# Substitutions in a minibinder against a DUF3828 domain-containing protein

The surface covered by this binder combined a helix face, the loop leading into that helix, and a neighbouring strand with the loop that followed it. It belonged to a DUF3828 domain-containing protein from Gammaproteobacteria, and the 87-residue minibinder met it mainly with its first two helices. All structures and binding outcomes here were computed, and none came from an assay.

Target sequence: MKKILILLFSLLLVACSEEAPKVNANLGSPEFAAGEFFHALYITKDLTKAKALSTPSYARILDAYGNTRGIVRTLYNMSFDEVTISIDRTGKNLREQYGNTAEITMLLEGKSNGDKKIELRVVKLVKEEGKWLVEGVKPNPYSRTEV

Starting binder: SSMTPAEREEAINFVKALLGYLEATDDPAQRRFIINMALNIAVAYGLNEEIIEALRSFMAARPEDREEAYRALVRFLRRKLEELEAQ

The mutants formed a ranked series, each made from and compared with the best design up to that point, called the working design. Every substitution was in the binder.

## Helix 2 along the target's helix, strand and following loop

Y45R replaced a helix 2 tyrosine that lay against target L94 and R95, its backbone hydrogen bonded to R95. For binding to the target, the substitution was predicted to be harmful, and Y45 stayed. The mutant could not be placed reliably on the target, so there were no contacts to interpret. Losing the aromatic ring and putting a positive charge near target R95 were both plausible costs.

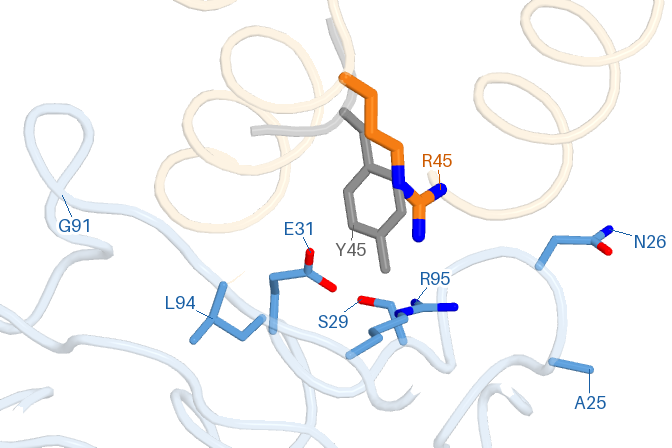
Y45R near target E31, L94 and R95, with the old side chain in gray, the new one in orange and target residues in blue. Throughout, dashed lines are the polar contacts of just the one model drawn; only those that persist from model to model count as bonds in the text.

A44M lengthened a helix 2 alanine that only grazed target R89 and L94. In this mutant the modelled hold on the target was stronger, and it became the working design. The methionine reached target I87, probably burying nonpolar surface beyond the reach of a methyl group. Elsewhere, binder F14 gained contact with target A25, while binder Y45 stopped packing against target R95.

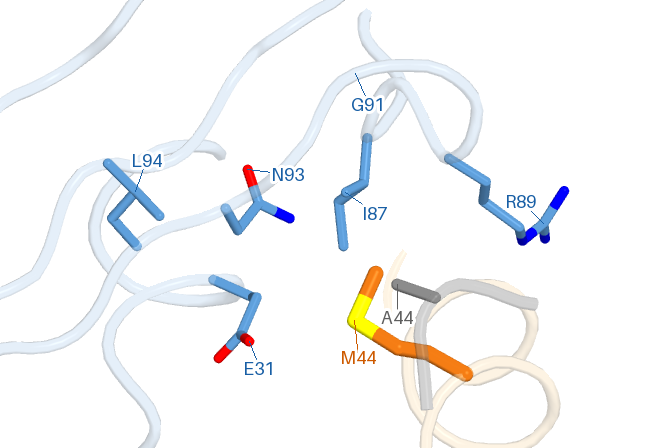
A44M with target I87, R89 and L94.

Q30T shortened a helix 2 glutamine that hydrogen bonded to target H39. With threonine, the binder was expected to bind more avidly, and the substitution was kept. T30 preserved the hydrogen bond and also rested against the histidine, suggesting that a compact residue with both a hydroxyl and a methyl suited this spot. Binder F33 also picked up target I85, and binder M37 reached target M106.

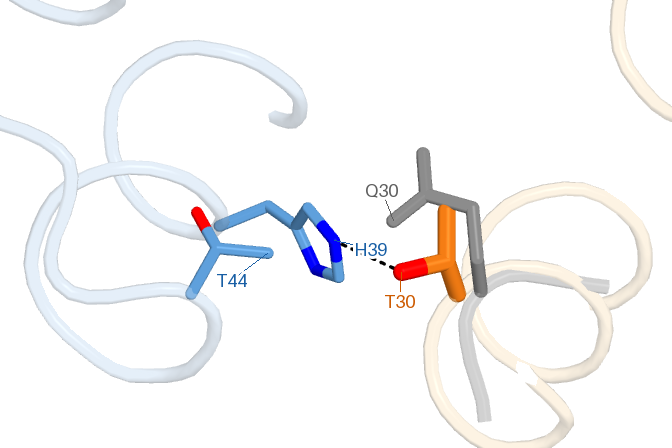
Q30T beside target H39 and T44.

N36D put an acid in place of a helix 2 asparagine that hydrogen bonded to target S86 and the backbone of target I85. The substitution was very harmful to predicted binding and was dropped. Aspartate made no lasting target contact, and binder T30, F33 and M37 each lost some packing. Asparagine's amide can donate a hydrogen bond to a backbone carbonyl and a carboxylate cannot, which likely mattered along this strand.

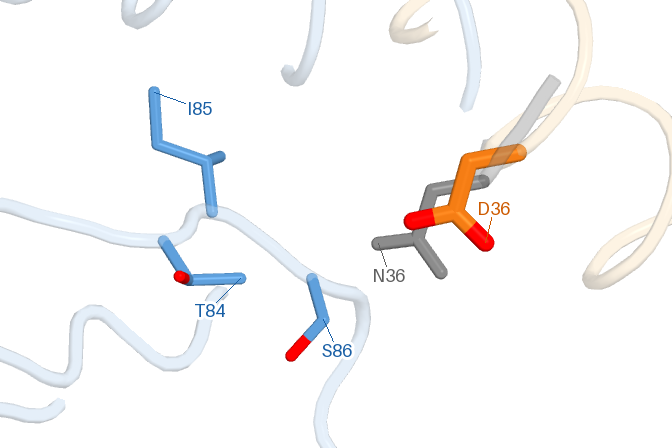
N36D next to target T84, I85 and S86.

V43E changed a helix 2 valine that scarcely reached target R89. The mutant's computed hold was stronger, so E43 joined M44 and T30 in the working design. Glutamate formed a salt bridge with that arginine, apparently supplying the length and complementary charge that valine lacked.

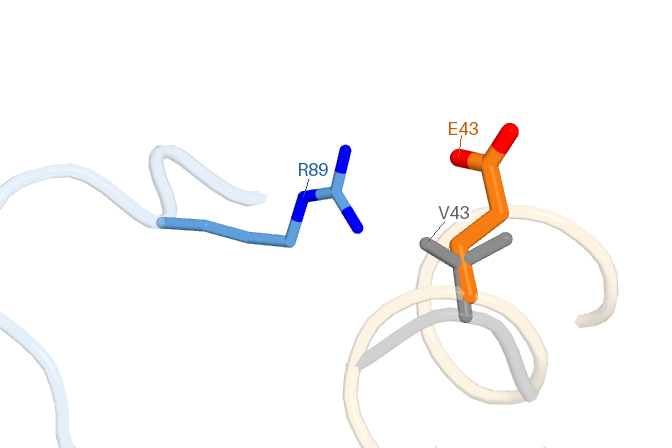
V43E and target R89.

## The target's loop around A25 and the adjoining helix

A17I enlarged a helix 1 alanine that sat against target L27. With isoleucine, the binder was predicted to bind less avidly, and alanine stayed. The new residue touched the same leucine and gained no other partner. The contacts did not explain the loss, although extra bulk with no hydrogen bonding to offer may have fitted this loop poorly.

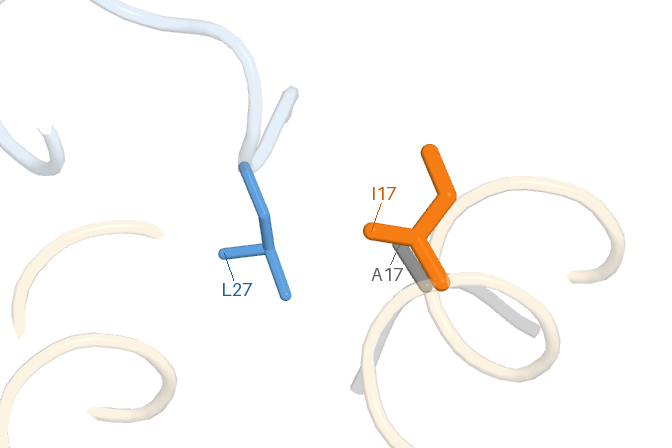
A17I beside target L27.

Y45D removed the helix 2 tyrosine, which by now lay across target V23, N24 and A25 and hydrogen bonded to target E31. This was detrimental to modelled binding and was not kept. Aspartate found no stable partner, and binder E10 and F14 lost contacts with the same loop. The ring had probably helped to seat that loop, and a carboxylate near target E31 may have added repulsion.

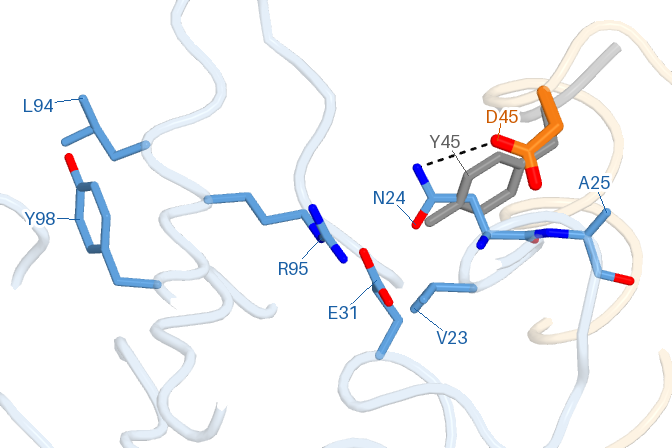
Y45D among target V23, N24, A25, E31 and R95.

E10H replaced a helix 1 glutamate that touched target N24 and A25 and hydrogen bonded to the A25 backbone. The predicted hold was weaker in this mutant, so glutamate remained. Histidine nevertheless contacted target V23, N24 and A25 and bonded to the backbones of V23 and A25, while binder Y45 lost target V23. These contacts gave no clear explanation. The missing negative charge may have mattered, since E10 had paired with target R95 in the starting design.

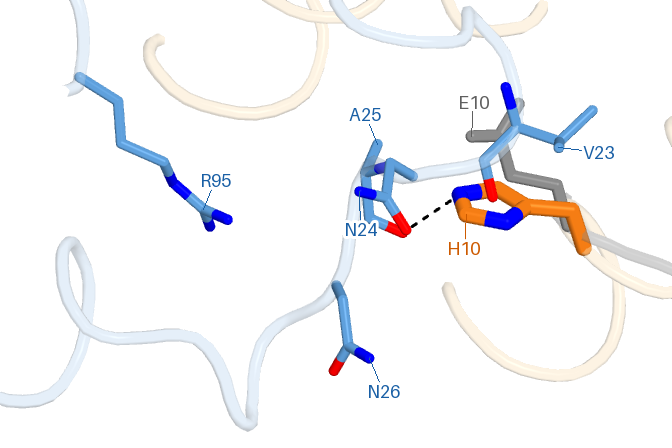
E10H with target V23, N24, A25 and R95.

F33Y added a hydroxyl to a helix 2 phenylalanine that covered target G35, E36, H39 and I85. With tyrosine, the binder was expected to bind far less avidly, and the mutant was set aside. Y33 hydrogen bonded to the backbone of target G35 and E36, and binder A38 met target L27. However, the ring left target I85, binder M37 lost target G35 and M106, and binder N36 lost its bond to target S86. Accommodating the hydroxyl seemed to disturb the fit of helix 2 by more than the new bonds could repay.

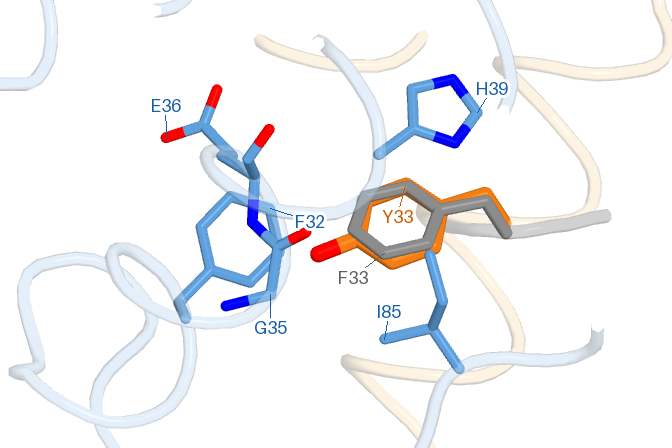
F33Y with target G35, E36, H39 and I85.

A17Q put an amide side chain in place of the helix 1 alanine, whose only partner was target L27. The substitution was beneficial for predicted binding and was carried forward. Glutamine still lay against the leucine and added hydrogen bonds to target N26 and the L27 backbone. Compared with isoleucine, it suggested that extra size paid here when it matched the loop's polar groups.

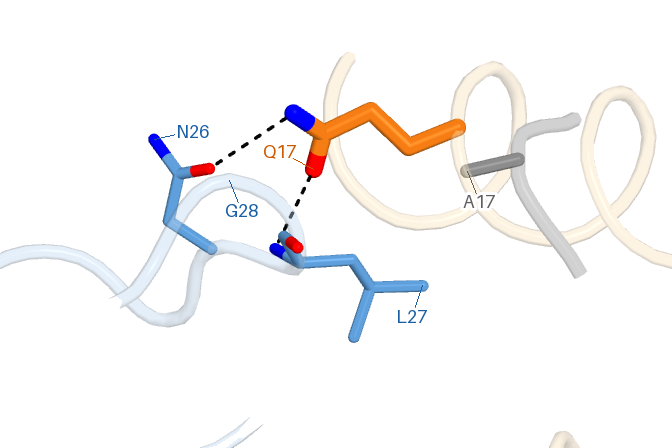
A17Q beside target N26, L27 and G28.

Q17W exchanged that glutamine, with its bonds to target N26 and L27, for a large aromatic residue. The mutant's modelled hold was much weaker, and Q17 was retained. Tryptophan touched target L27 and F32 but made neither hydrogen bond, and binder F14 lost target L27. The indole probably crowded its neighbour as well as giving up the polar contacts.

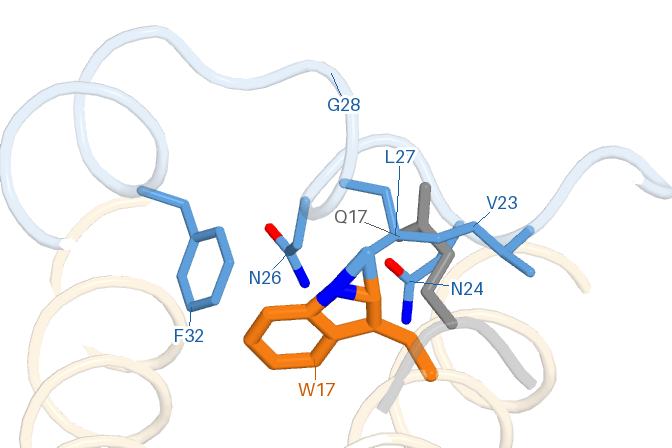
Q17W with target N26, L27 and F32.

E10M placed a flexible, nonpolar chain where the binder's glutamate touched target N24 and bonded to the backbone of target A25. With methionine, binding was computed to be less avid, so the working design stood. M10 lay along target V23, N24 and A25 without the hydrogen bond. Broader packing evidently did not make up for the carboxylate.

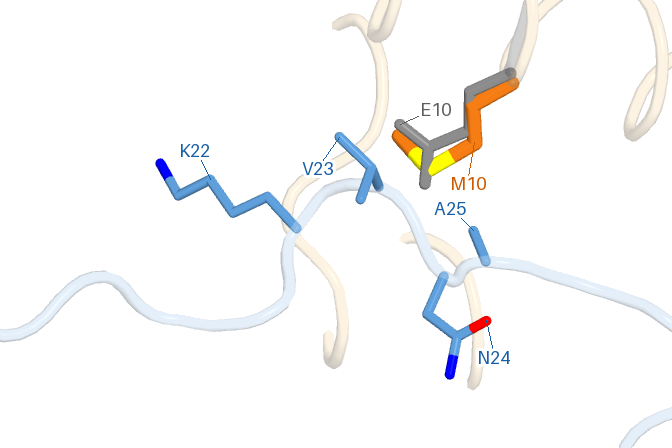
E10M alongside target K22, V23, N24 and A25.

E10F put a rigid phenyl ring at the same site beside target N24 and A25. The predicted harm to binding was large, and glutamate again stayed. Phenylalanine only brushed target A25, binder F14 and L47 lost that residue, and binder Q17 lost its bond to target N26. Beyond removing the charge, the ring likely shifted the loop away from several partners.

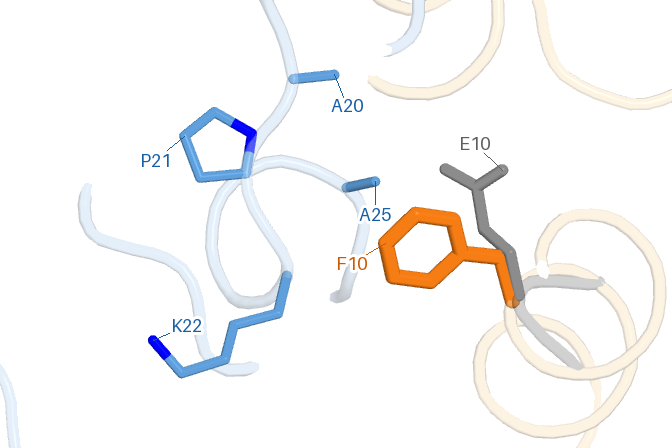
E10F near target P21, K22 and A25, with the old binder laid onto the new pose.

Q17K introduced a positive charge where the binder's glutamine bonded to target N26 and the backbone of target L27. The computed hold was far weaker, and the mutant was discarded. Lysine kept only the packing against L27. Binder N40 and M44 gained contact with target S86 and L94, respectively, while binder Y45 lost a hydrogen bond to target R95. An amide can both donate and accept hydrogen bonds, so lysine, solely a donor, was probably a poor stand-in.

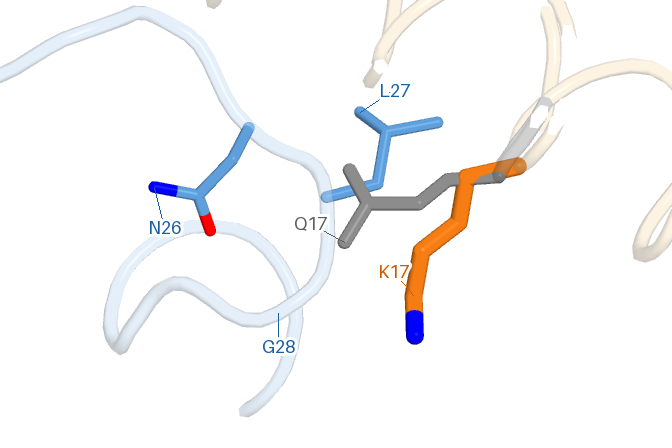
Q17K next to target N26, L27 and G28.

## Nonpolar contacts around target L27, E31 and F32

I34W enlarged a helix 2 isoleucine that made only glancing contact with target F32. With tryptophan, the binder was expected to bind about as before, and I34 stayed. The indole spread over target F32, E36 and H39, binder Y21 engaged target E36, and binder F33 reached target I43. Those gains may have been offset, because F33 lost target E36, and binder N36 and Y45 lost their bonds to target S86 and R95, respectively.

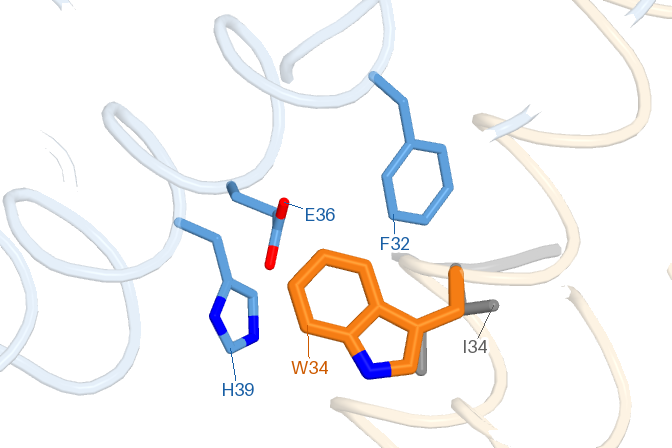
I34W with target F32, E36 and H39.

I41L moved the branch point of a helix 2 side chain nestled among target A25, E31, F32 and I87. The substitution was essentially inconsequential for predicted binding and was not adopted. Leucine traded target A25 for L27 and kept the other partners, so either aliphatic shape appeared to fill the space.

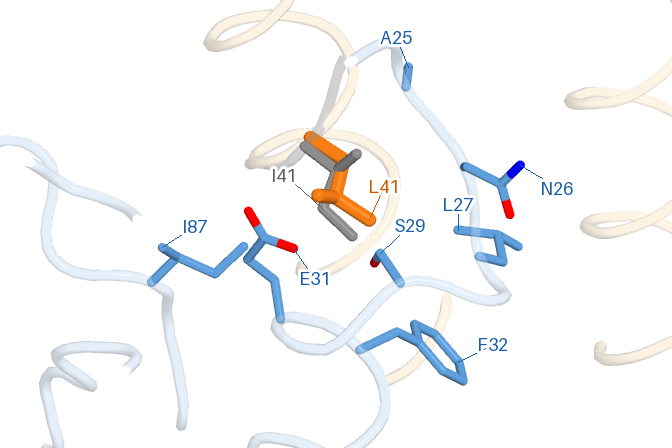
I41L among target A25, L27, E31, F32 and I87.

Y45W replaced the binder's tyrosine, which at this stage touched target V23, A25 and E31 and hydrogen bonded to E31 and R95. The modelled hold was about unchanged, and tyrosine was retained. Tryptophan lay against target N24, A25 and R95 without either bond, suggesting that a broad aromatic face could serve without the hydroxyl.

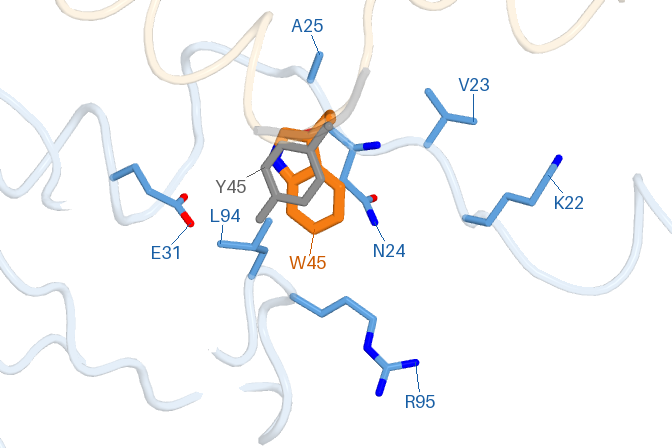
Y45W with target N24, A25, E31 and R95.

Y45M swapped the same tyrosine, set between target V23, A25, E31 and R95, for a slender nonpolar chain. With methionine, the binder was predicted to bind much less avidly, and the substitution was rejected. M45 hardly reached target R95, and binder loop residue L47 lost target A25. Taken with the arginine, aspartate and tryptophan mutants, this pointed to a need for an aromatic ring, with hydrophobicity alone falling short.

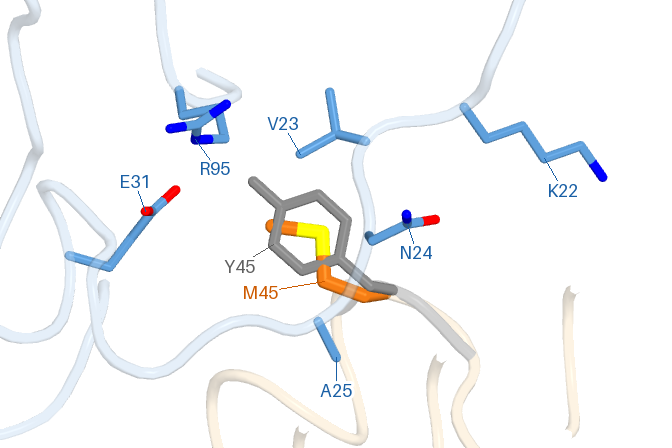
Y45M near target V23, A25, E31 and R95.

L18I reshaped a helix 1 leucine that leaned on target L27. It made little difference to computed binding, and leucine stayed. Isoleucine only skimmed L27. Binder F14 and Q17 gained packing against target N26, and binder E10 formed a salt bridge with target R95. Meanwhile, Q17 lost its bond to N26, and binder Y45 lost its bonds to target E31 and R95. The gains and losses presumably balanced.

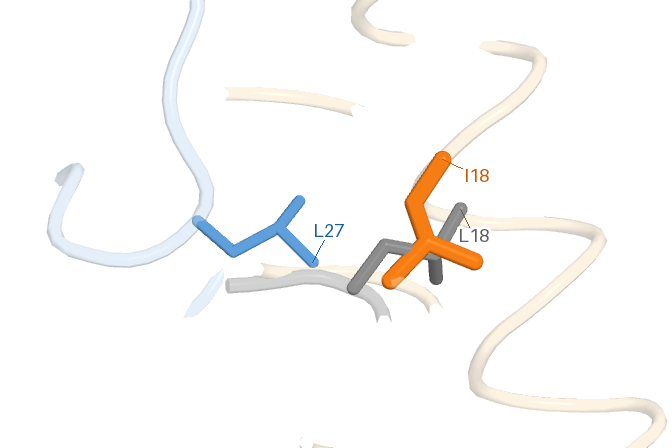
L18I beside target L27.

## The interface as a whole

The best design of the series carried A17Q, Q30T, V43E and A44M. It ranked far above the start in predicted binding, and its interface was modelled with confidence.

Final binder: SSMTPAEREEAINFVKQLLGYLEATDDPATRRFIINMALNIAEMYGLNEEIIEALRSFMAARPEDREEAYRALVRFLRRKLEELEAQ

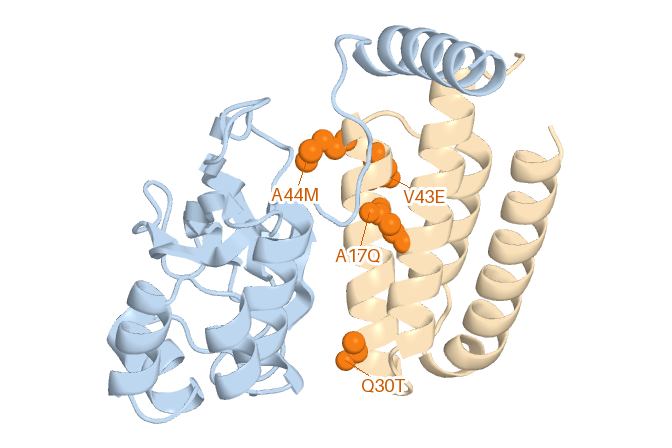
The whole final complex, with the target in pale blue, the binder in pale orange and the side chains changed by A17Q, Q30T, V43E and A44M as orange spheres.

The predictions favored a nonpolar centre bordered by well-matched polar groups. On helix 2, binder F33, M37 and I41 covered the target's helix and strand around F32, G35, I85 and I87, and methionine at binder position 44 extended that cover. Leucine served about as well at 41, and tryptophan at 34 brought no net gain. Binder N36 and N40 bonded to the strand's backbone, while threonine at 30 suited target H39 and glutamate at 43 suited target R89.

Along the target's loop, binder F14, L18 and Y21 gathered around target L27. The favored residues nearby were glutamine at binder position 17, glutamate at 10, and tyrosine or tryptophan at 45. Binder F14, Y21, M37 and N40 were never varied, so their roles rested on modelled contacts alone.

The changes to avoid were a hydroxyl on binder F33, an acid at 36, a nonaromatic residue at 45, loss of the glutamate at 10, and bulky hydrophobic or positively charged residues at 17. Added contacts tended to help predicted binding when they complemented the target and left the surrounding packing and hydrogen bonds largely intact.